The target was a gamma-glutamylcyclotransferase AIG2-like domain-containing protein from Laroyevirus.

Target sequence: MTEPKFIPVFTYGTLREGQYNAKMLAGGVESAFDATVKGFTLYANTSDSYPYLVKDETATEPVKGTLYLLNADHPAFLKADRMELGAGYNREIIKVDVTDKRGEVHEIDAICWTWNRPQWLGARIPDGDWIAYAETHSPVFFRANSRNWK

Starting minibinder, the first template: MDEELEKIADEVLEILKDFGHEEVEEIQEKLSLEELLRLFRVILKRFGVEEEFEEFLKRKGMKEDEAANHFVQFLVAVVAEKAAEEGEEYYLPG

The predicted pose of the binder on its target:
């Protein structure tokens, strides 16, 4: 048996560590790191329920997220991919700045689900930080993003 | 019409279980604004979140017809909240 491979995935919203959807990935995560991406701007959807990552060459602020190394033999990646593609996101490879456990920053290629349909964009999320935005702007009926799940 | 809207609501909710946002958008495009508003209210009533929705509109300064134009984005939020309350799996994108 060959050694297992892993899939680097950058997440900026509901899949970030500690967020509602992170449990979708939990069985497949080999490692998780703080990470940022440049050249994008983060927007909320119109219900403030989930974010969009939009390419923006004029962006001056990095977008914050989690870089996961997902076990390629675990269904977590395919499950997340099916969800994001079903929701209309685009899968692409982007360059991500990852902070390792020693605090050193490395640039790597990672899979990310991005957005290119401007008619759906709500408010621009300041500081590229979905978690901070969701804590103060989520509507009452989808507070799931801010709860500990069983 | 109410019977038809109930069937469309069933269809939309079933599609959302499998993350078919674009398929729901296609259904949305076939409905008039009046039909969308009625359908949206049918679903909000089923989930018992009409008051929460009204409060959200007030906070955002948003009219109901504007919200109905983004039908899928609100439905996904309502479905996810209810699934969480019932211990069922449903995942928000993004």
């Amino acid at each position: 048996m060959t050694e297992p491979k892993f899939i680097p995935v950058f997440t900026y919203g509901t899949l970030r560590e500690g967020q509602y959807n992170a449990k979708m990935l939990a069985g497949g995560v080999e490692s998780a790191f703080d990470a940022t991406v440049k050249g994008f701007t983060l927007y909320a959807n119109t219900s403030d329920s989930y974010p969009y990552l939009v390419k923006d060459e004029t962006a001056t602020e990095p977008v914050k997220g989690t870089l996961y190394l997902l076990n390629a033999d675990h269904p977590a990646f395919l499950k997340a991919d099916r969800m994001e593609l079903g929701a209309g996101y685009n899968r692409e490879i982007i360059k991500v700045d990852v902070t390792d456990k020693r605090g050193e920053v490395h640039e790597i290629d990672a899979i990310c689900w991005t957005w290119n349909r401007p008619q759906w964009l709500g408010a621009r999320i300041p500081d590229g930080d979905w978690i901070a935005y969701a804590e103060t702007h989520s509507p009452v009926f989808f507070r799931a993003n801010s709860r500990n799940w069983k | 019409m109410d019977e038809e809207l109930e069937k469309i609501a069933d269809e939309v909710l079933e599609i959302l279980k499998d993350f078919g946002h674009e398929e729901v958008e296609e259904i949305q495009e076939k409905l008039s604004l009046e039909e969308l508003l009625r359908l949206f209210r049918v679903i909000l009533k089923r989930f018992g979140v009409e008051e929460e929705f009204e409060e959200f509109l007030k906070r955002k300064g948003m009219k109901e017809d504007e919200a109905a134009n983004h039908f899928v984005q609100f439905l996904v939020a309502v479905v996810a909240e209810k699934a969480a309350e019932e211990g069922e799996e449903y995942y928000l994108p993004g």

All structures and binding outcomes described here were predicted by computer rather than measured.

The H70Q variant was predicted to bind the target less tightly than the template. In the binder's fifth helix, H70 had rested against target T46 and W120. Glutamine kept both neighbours and added a hydrogen bond to T46, while binder A84 lost touch with target W149. The flat histidine ring may have suited this site better than a flexible amide, and it was retained.

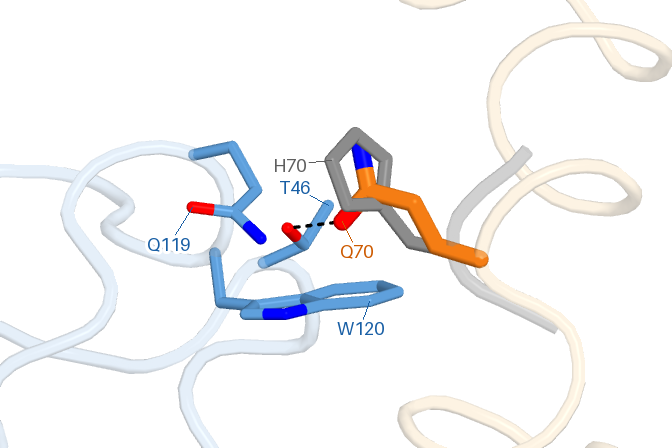
H70Q beside target T46, Q119 and W120, with the old side chain in gray, the new one in orange and target residues in blue. Dashes in these pictures mark polar contacts in a single prediction; the text goes by what most predictions agree on, which may be fewer bonds.

The H21W/A77I/Y91V variant was expected to bind far worse. In the template, H21 of the second helix had met target G86 and A87, A77 of the fifth had lain against target F141 and F142, and Y91 in the tail had touched target N21, K23, M24 and K79. No reliable arrangement of the complex emerged. Crowding by the larger residues or loss of the tyrosine ring could have been responsible, but no swap could be singled out.

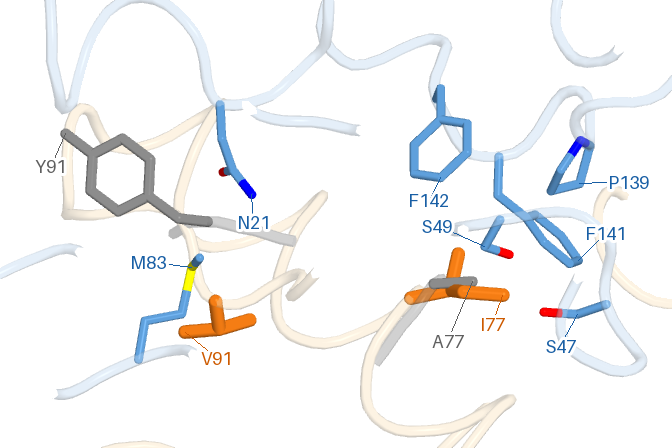
Y91V and A77I, with target residues including N21, M83, F141 and F142.

What F53A did to predicted binding was weaken it. F53, in the binder's fourth helix, had only grazed target F141, and alanine made no lasting contact. Yet binder F74 also parted from target S47, and binder V78 from target F141. This suggested that the ring had mattered indirectly, by bracing the neighbouring helix.

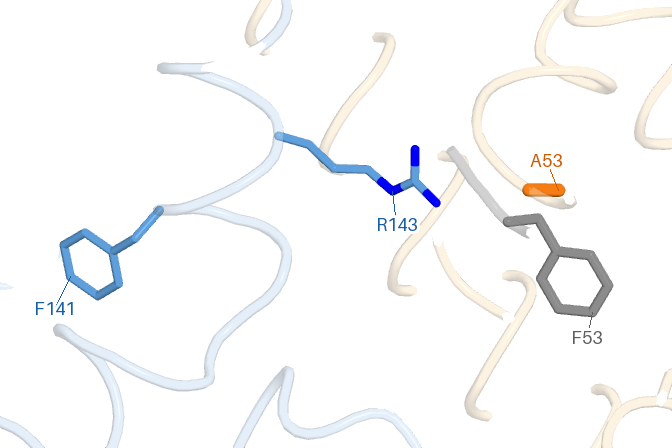
F53A near target F141 and R143.

For the modelled complex, A84F/P93L was a strongly affinity-reducing change. Binder A84, in the fifth helix, had touched target W149. P93, in the tail, had nestled among target Y50, A87 and Y89 while its backbone hydrogen-bonded to target T14. The variant could not be placed with confidence. Leucine may have cost the tail a shape that proline's ring maintained, although the added bulk at position 84 was also a possible cause.

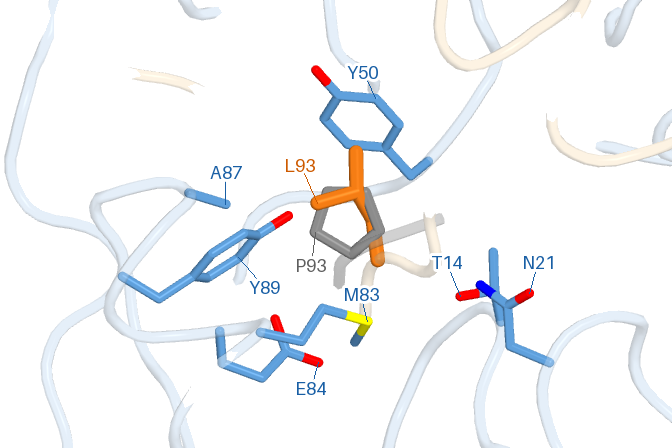
P93L amid target residues including T14, Y50, A87 and Y89.

For H21Q, the computed verdict was a roughly equivalent binder. Glutamine preserved the backbone-to-backbone hydrogen bond with target G86 and the contact with target A87. Binder E22 gained its own backbone bond to G86, while binder A84 left target W149. A main-chain bond needs no particular side chain, which may explain the tolerance for glutamine. The template stayed as it was.

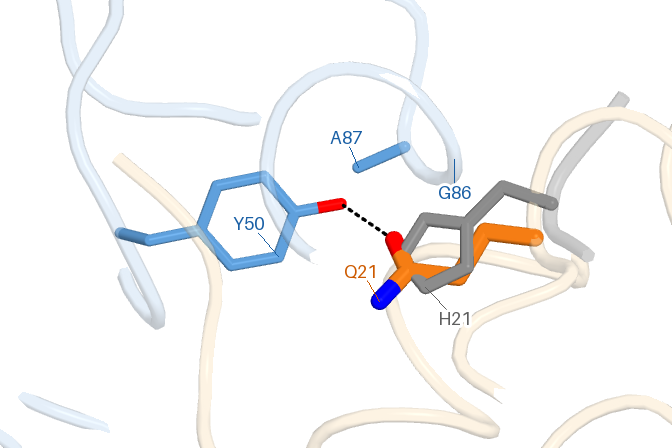
H21Q beside target Y50, G86 and A87.

Owing to Q73E/V76T/E81Y, the predicted complex strengthened, and this variant became the template. All three swaps lay in the fifth helix. E73 kept glutamine's contact with target N45 and its hydrogen bonds to target Y52 and the T46 backbone, gave up bonds to S47 and the T46 side chain, and reached target W120. T76 lay against target Y50, as valine had. Y81 stayed on target F141 but lost glutamate's other target partners: F142, the backbone of R143 and A144, and a salt bridge to R147.

Elsewhere, binder M62 met target T46, and binder Y91 left target K79 and replaced binder L92 against target Y20. The improvement despite lost polar links suggested that these had barely repaid the cost of shedding water, though no single swap could be credited.

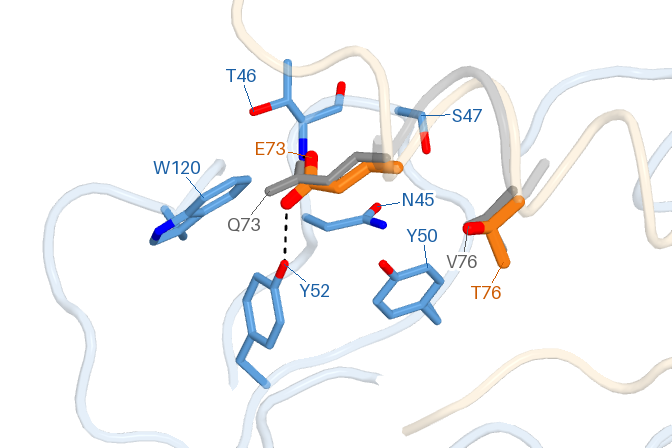
Q73E and V76T, with target N45, T46, S47, Y50, Y52 and W120.

The G20K/E85Q variant was predicted to bind more tightly than the template, and both swaps were carried forward. Binder loop position 20 only brushed target G86 before and after, and position 85 in the fifth helix held no steady contact in either form. Binder D18 lost its salt bridge to target R82. The pair made the binder less negative, but the contacts did not explain the gain.

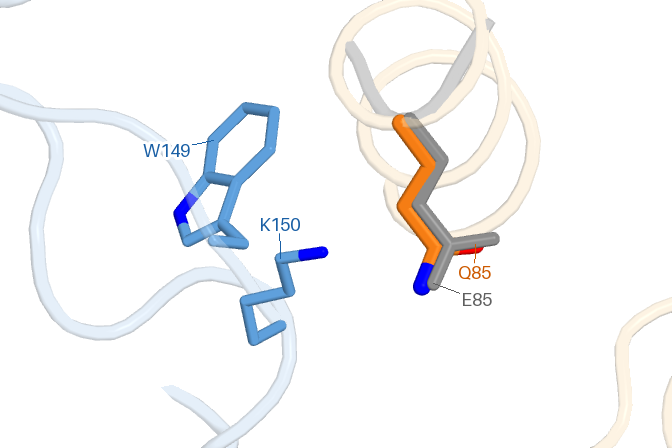
E85Q, with target W149 and K150.

The A80L/Y91F variant bound far worse, according to the prediction. A80, in the binder's fifth helix, had just reached target F142, and binder Y91 had lain along target N21, K23 and M24. No dependable bound structure was obtained. Leucine may have been too large for the space, or the tyrosine hydroxyl may have been needed in its partly polar surroundings.

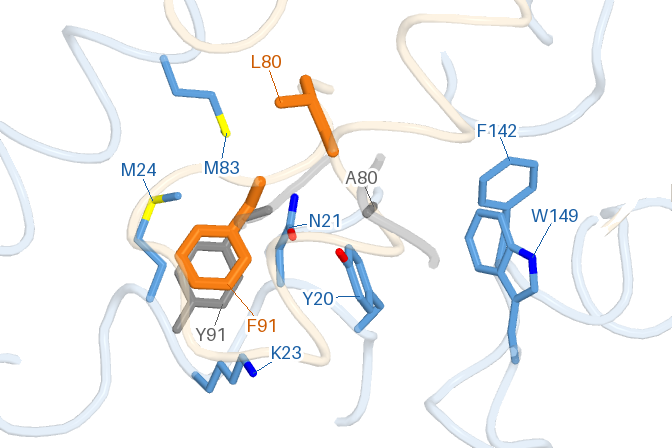
Y91F and A80L, with target residues including N21, K23, M24 and F142.

The effect of K60I/Y81I on computed binding was to weaken it greatly. K60, in the binder's fourth helix, had formed a salt bridge with target D48, whereas isoleucine merely skimmed target T46 and D48. Binder I81 touched both target F141 and F142, although binder V49 lost F141. New links from binder D18 to target R82 and binder E73 to target T46 did not compensate. The missing charge pair was a plausible cause, inseparable here from the missing ring at position 81.

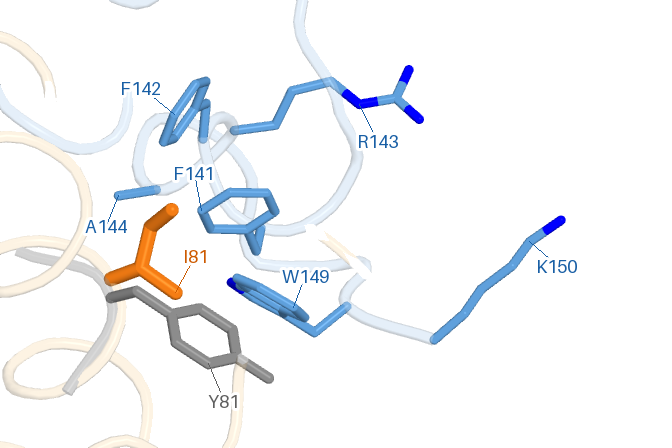
Y81I near target residues including F141, F142 and W149.

H21P was a sharply affinity-reducing swap in the modelled complex. The backbone hydrogen bond to target G86 and the contact with target A87 both vanished, although binder E73 gained a bond to target T46. Proline has no amide hydrogen to donate and restricts the main chain, so it probably disrupted the pairing that glutamine had preserved.

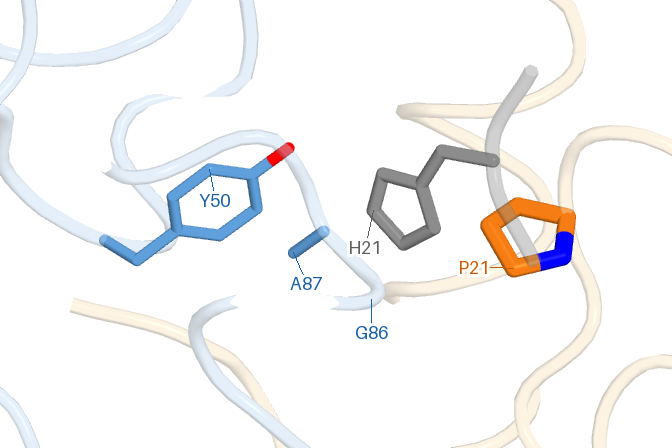
H21P beside target Y50, G86 and A87.

For F56S/Y81W, the predicted verdict was an impaired binder. F56, in the fourth helix, had covered target S47, D48 and P139, and the small serine held none of them. W81 kept target F141 and added W149. The whole binder shifted: its F19 left target M83, its H21 moved from target G86 and A87 to W120, and its E22 and K60 found polar partners in target R117 and T46. Removing one ring or enlarging the other could have unseated it.

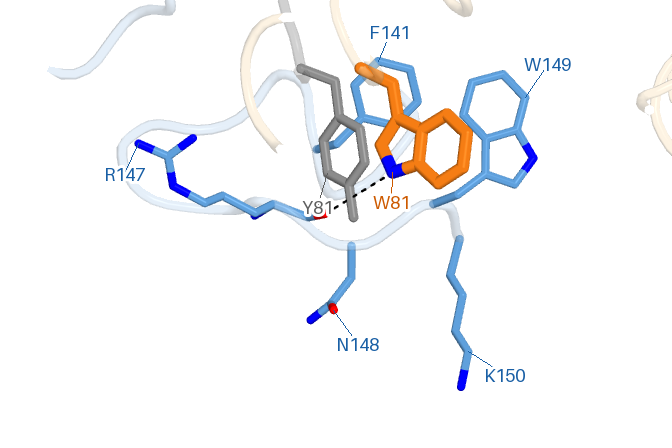
Y81W near target residues including F141, R147 and W149.

Owing to E73Q/P93D, the computed complex weakened severely. Binder E73 had bonded to target T46 and Y52, and binder P93 had sat among target Y50, A87 and Y89, but the variant's contacts were too uncertain to describe. Since glutamine at position 73 had been accommodated in the starting design, suspicion fell mainly on aspartate, which would have brought a charge into a largely nonpolar recess.

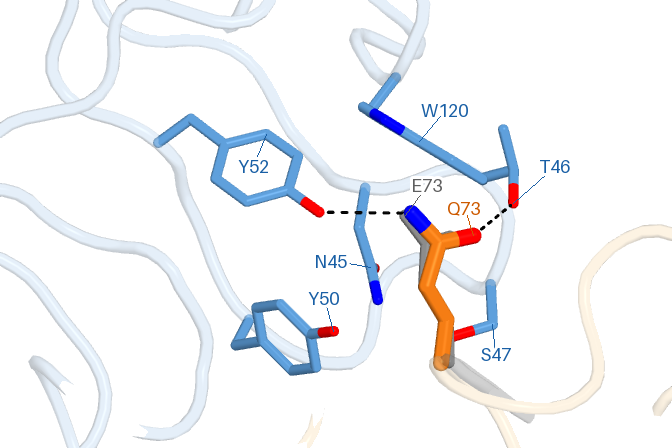
E73Q among target residues including N45, T46, Y52 and W120.

The F19Y variant was predicted to bind more tightly than the template and replaced it. In the loop after the binder's first helix, tyrosine lay against target M83 and G86 just as phenylalanine had. The gain belonged to this swap alone, but no new contact accounted for it. The hydroxyl may have suited a partly exposed site while the ring maintained the packing.

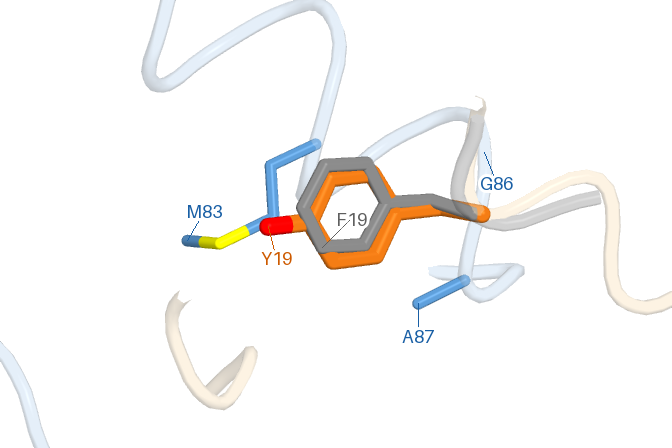
F19Y beside target M83, G86 and A87.

The H21N/Q85N/L92F variant was expected to bind much worse. Binder N21 kept the backbone bond to target G86, N85 grazed target N145, and F92 in the tail retained leucine's backbone bonds to target T14 and N21. Binder D18 and E73 gained polar links, but binder Y19 lost target G86 and binder P93 lost target Y89. The larger ring might have displaced the adjacent proline, though the three swaps were not separated.

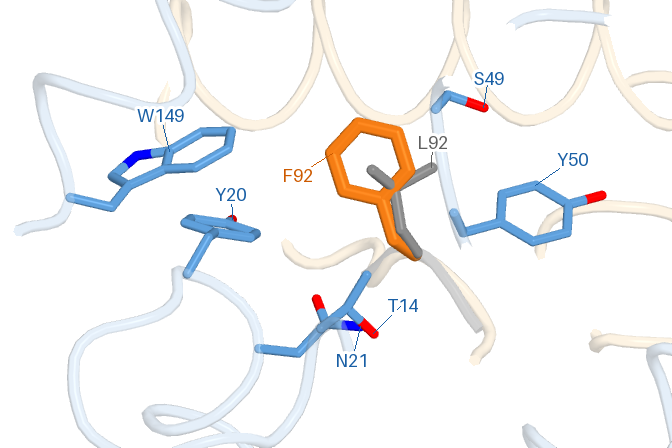
L92F near target residues including T14, Y20, N21 and Y50.

What A77N/Y81W/P93M did to modelled binding was weaken it drastically. Binder A77 and Y81 had shared target F142, Y81 had also covered F141, and binder P93 had fitted among target Y50, M83, A87 and Y89. No trustworthy complex resulted. A polar amide and a larger ring may have fitted the phenylalanines poorly, and methionine, although nonpolar, lacked proline's rigidity.

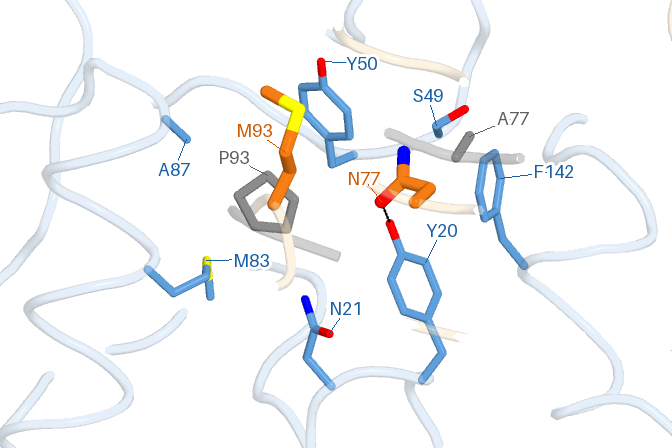
P93M and A77N, with target residues including Y50, M83, A87 and F142.

In the predicted complex, H21F/E34D was an affinity-reducing change. Phenylalanine kept the backbone bond to target G86 and pressed against both G86 and A87, while position 34, in the binder's third helix, had no steady partner on the target before or after. The contacts left the loss unexplained. Either a wholly nonpolar ring at 21 or aspartate's weaker tendency to form helices could have contributed.

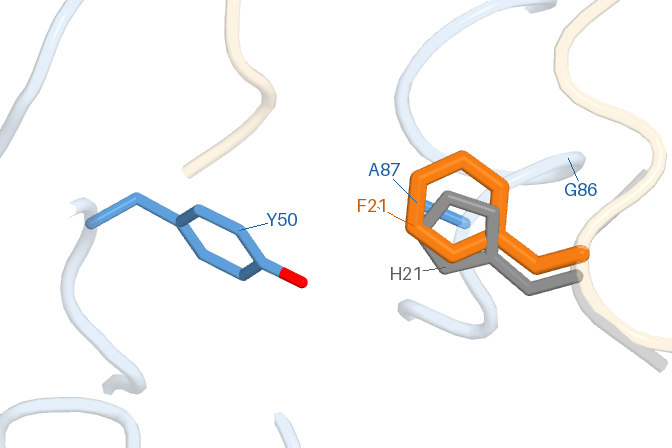
H21F beside target Y50, G86 and A87.

The best design overall was the template established by F19Y, carrying F19Y/G20K/Q73E/V76T/E81Y/E85Q. It was predicted to bind far better than the starting design, with a confidently modelled interface.

Final sequence: MDEELEKIADEVLEILKDYKHEEVEEIQEKLSLEELLRLFRVILKRFGVEEEFEEFLKRKGMKEDEAANHFVEFLTAVVAYKAAQEGEEYYLPG

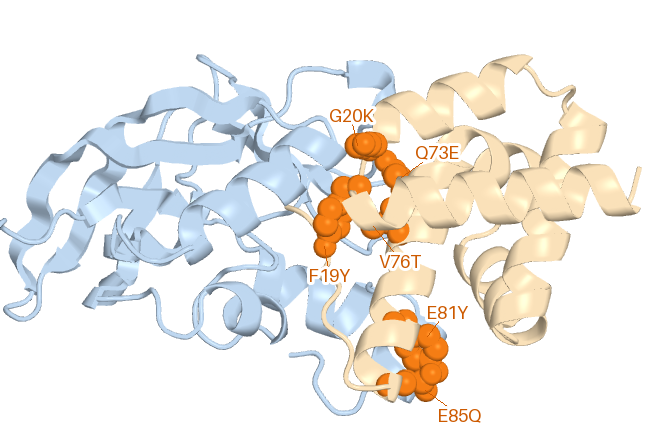
The whole final complex, with the target in pale blue, the binder in pale orange and side chains that differ from the start as orange spheres.

The predictions favored a binder whose tail, at positions 92 to 94, offered backbone hydrogen bonds to target T14, N21 and E84, with proline at 93 among target Y50, M83, A87 and Y89 and tyrosine at 91 along target Y20, N21, K23 and M24. Against target F141 and F142, the favored design set a small alanine at 77 and tyrosine at 81. Around target N45 to D48, it supplied phenylalanine at 56, a salt-bridging lysine at 60, histidine at 70 and a hydrogen-bonding glutamate at 73, with binder F53 apparently supporting the helices. Near target M83 to A87, the predictions preferred tyrosine at 19 and histidine or glutamine at 21.

They disfavored proline at binder position 21, alanine at 53 and glutamine at 70. Every variant that replaced binder Y91, L92 or P93, enlarged A77, A80 or A84, or removed F56 or K60 also fared worse, although each of those swaps came with others and its own share remained uncertain.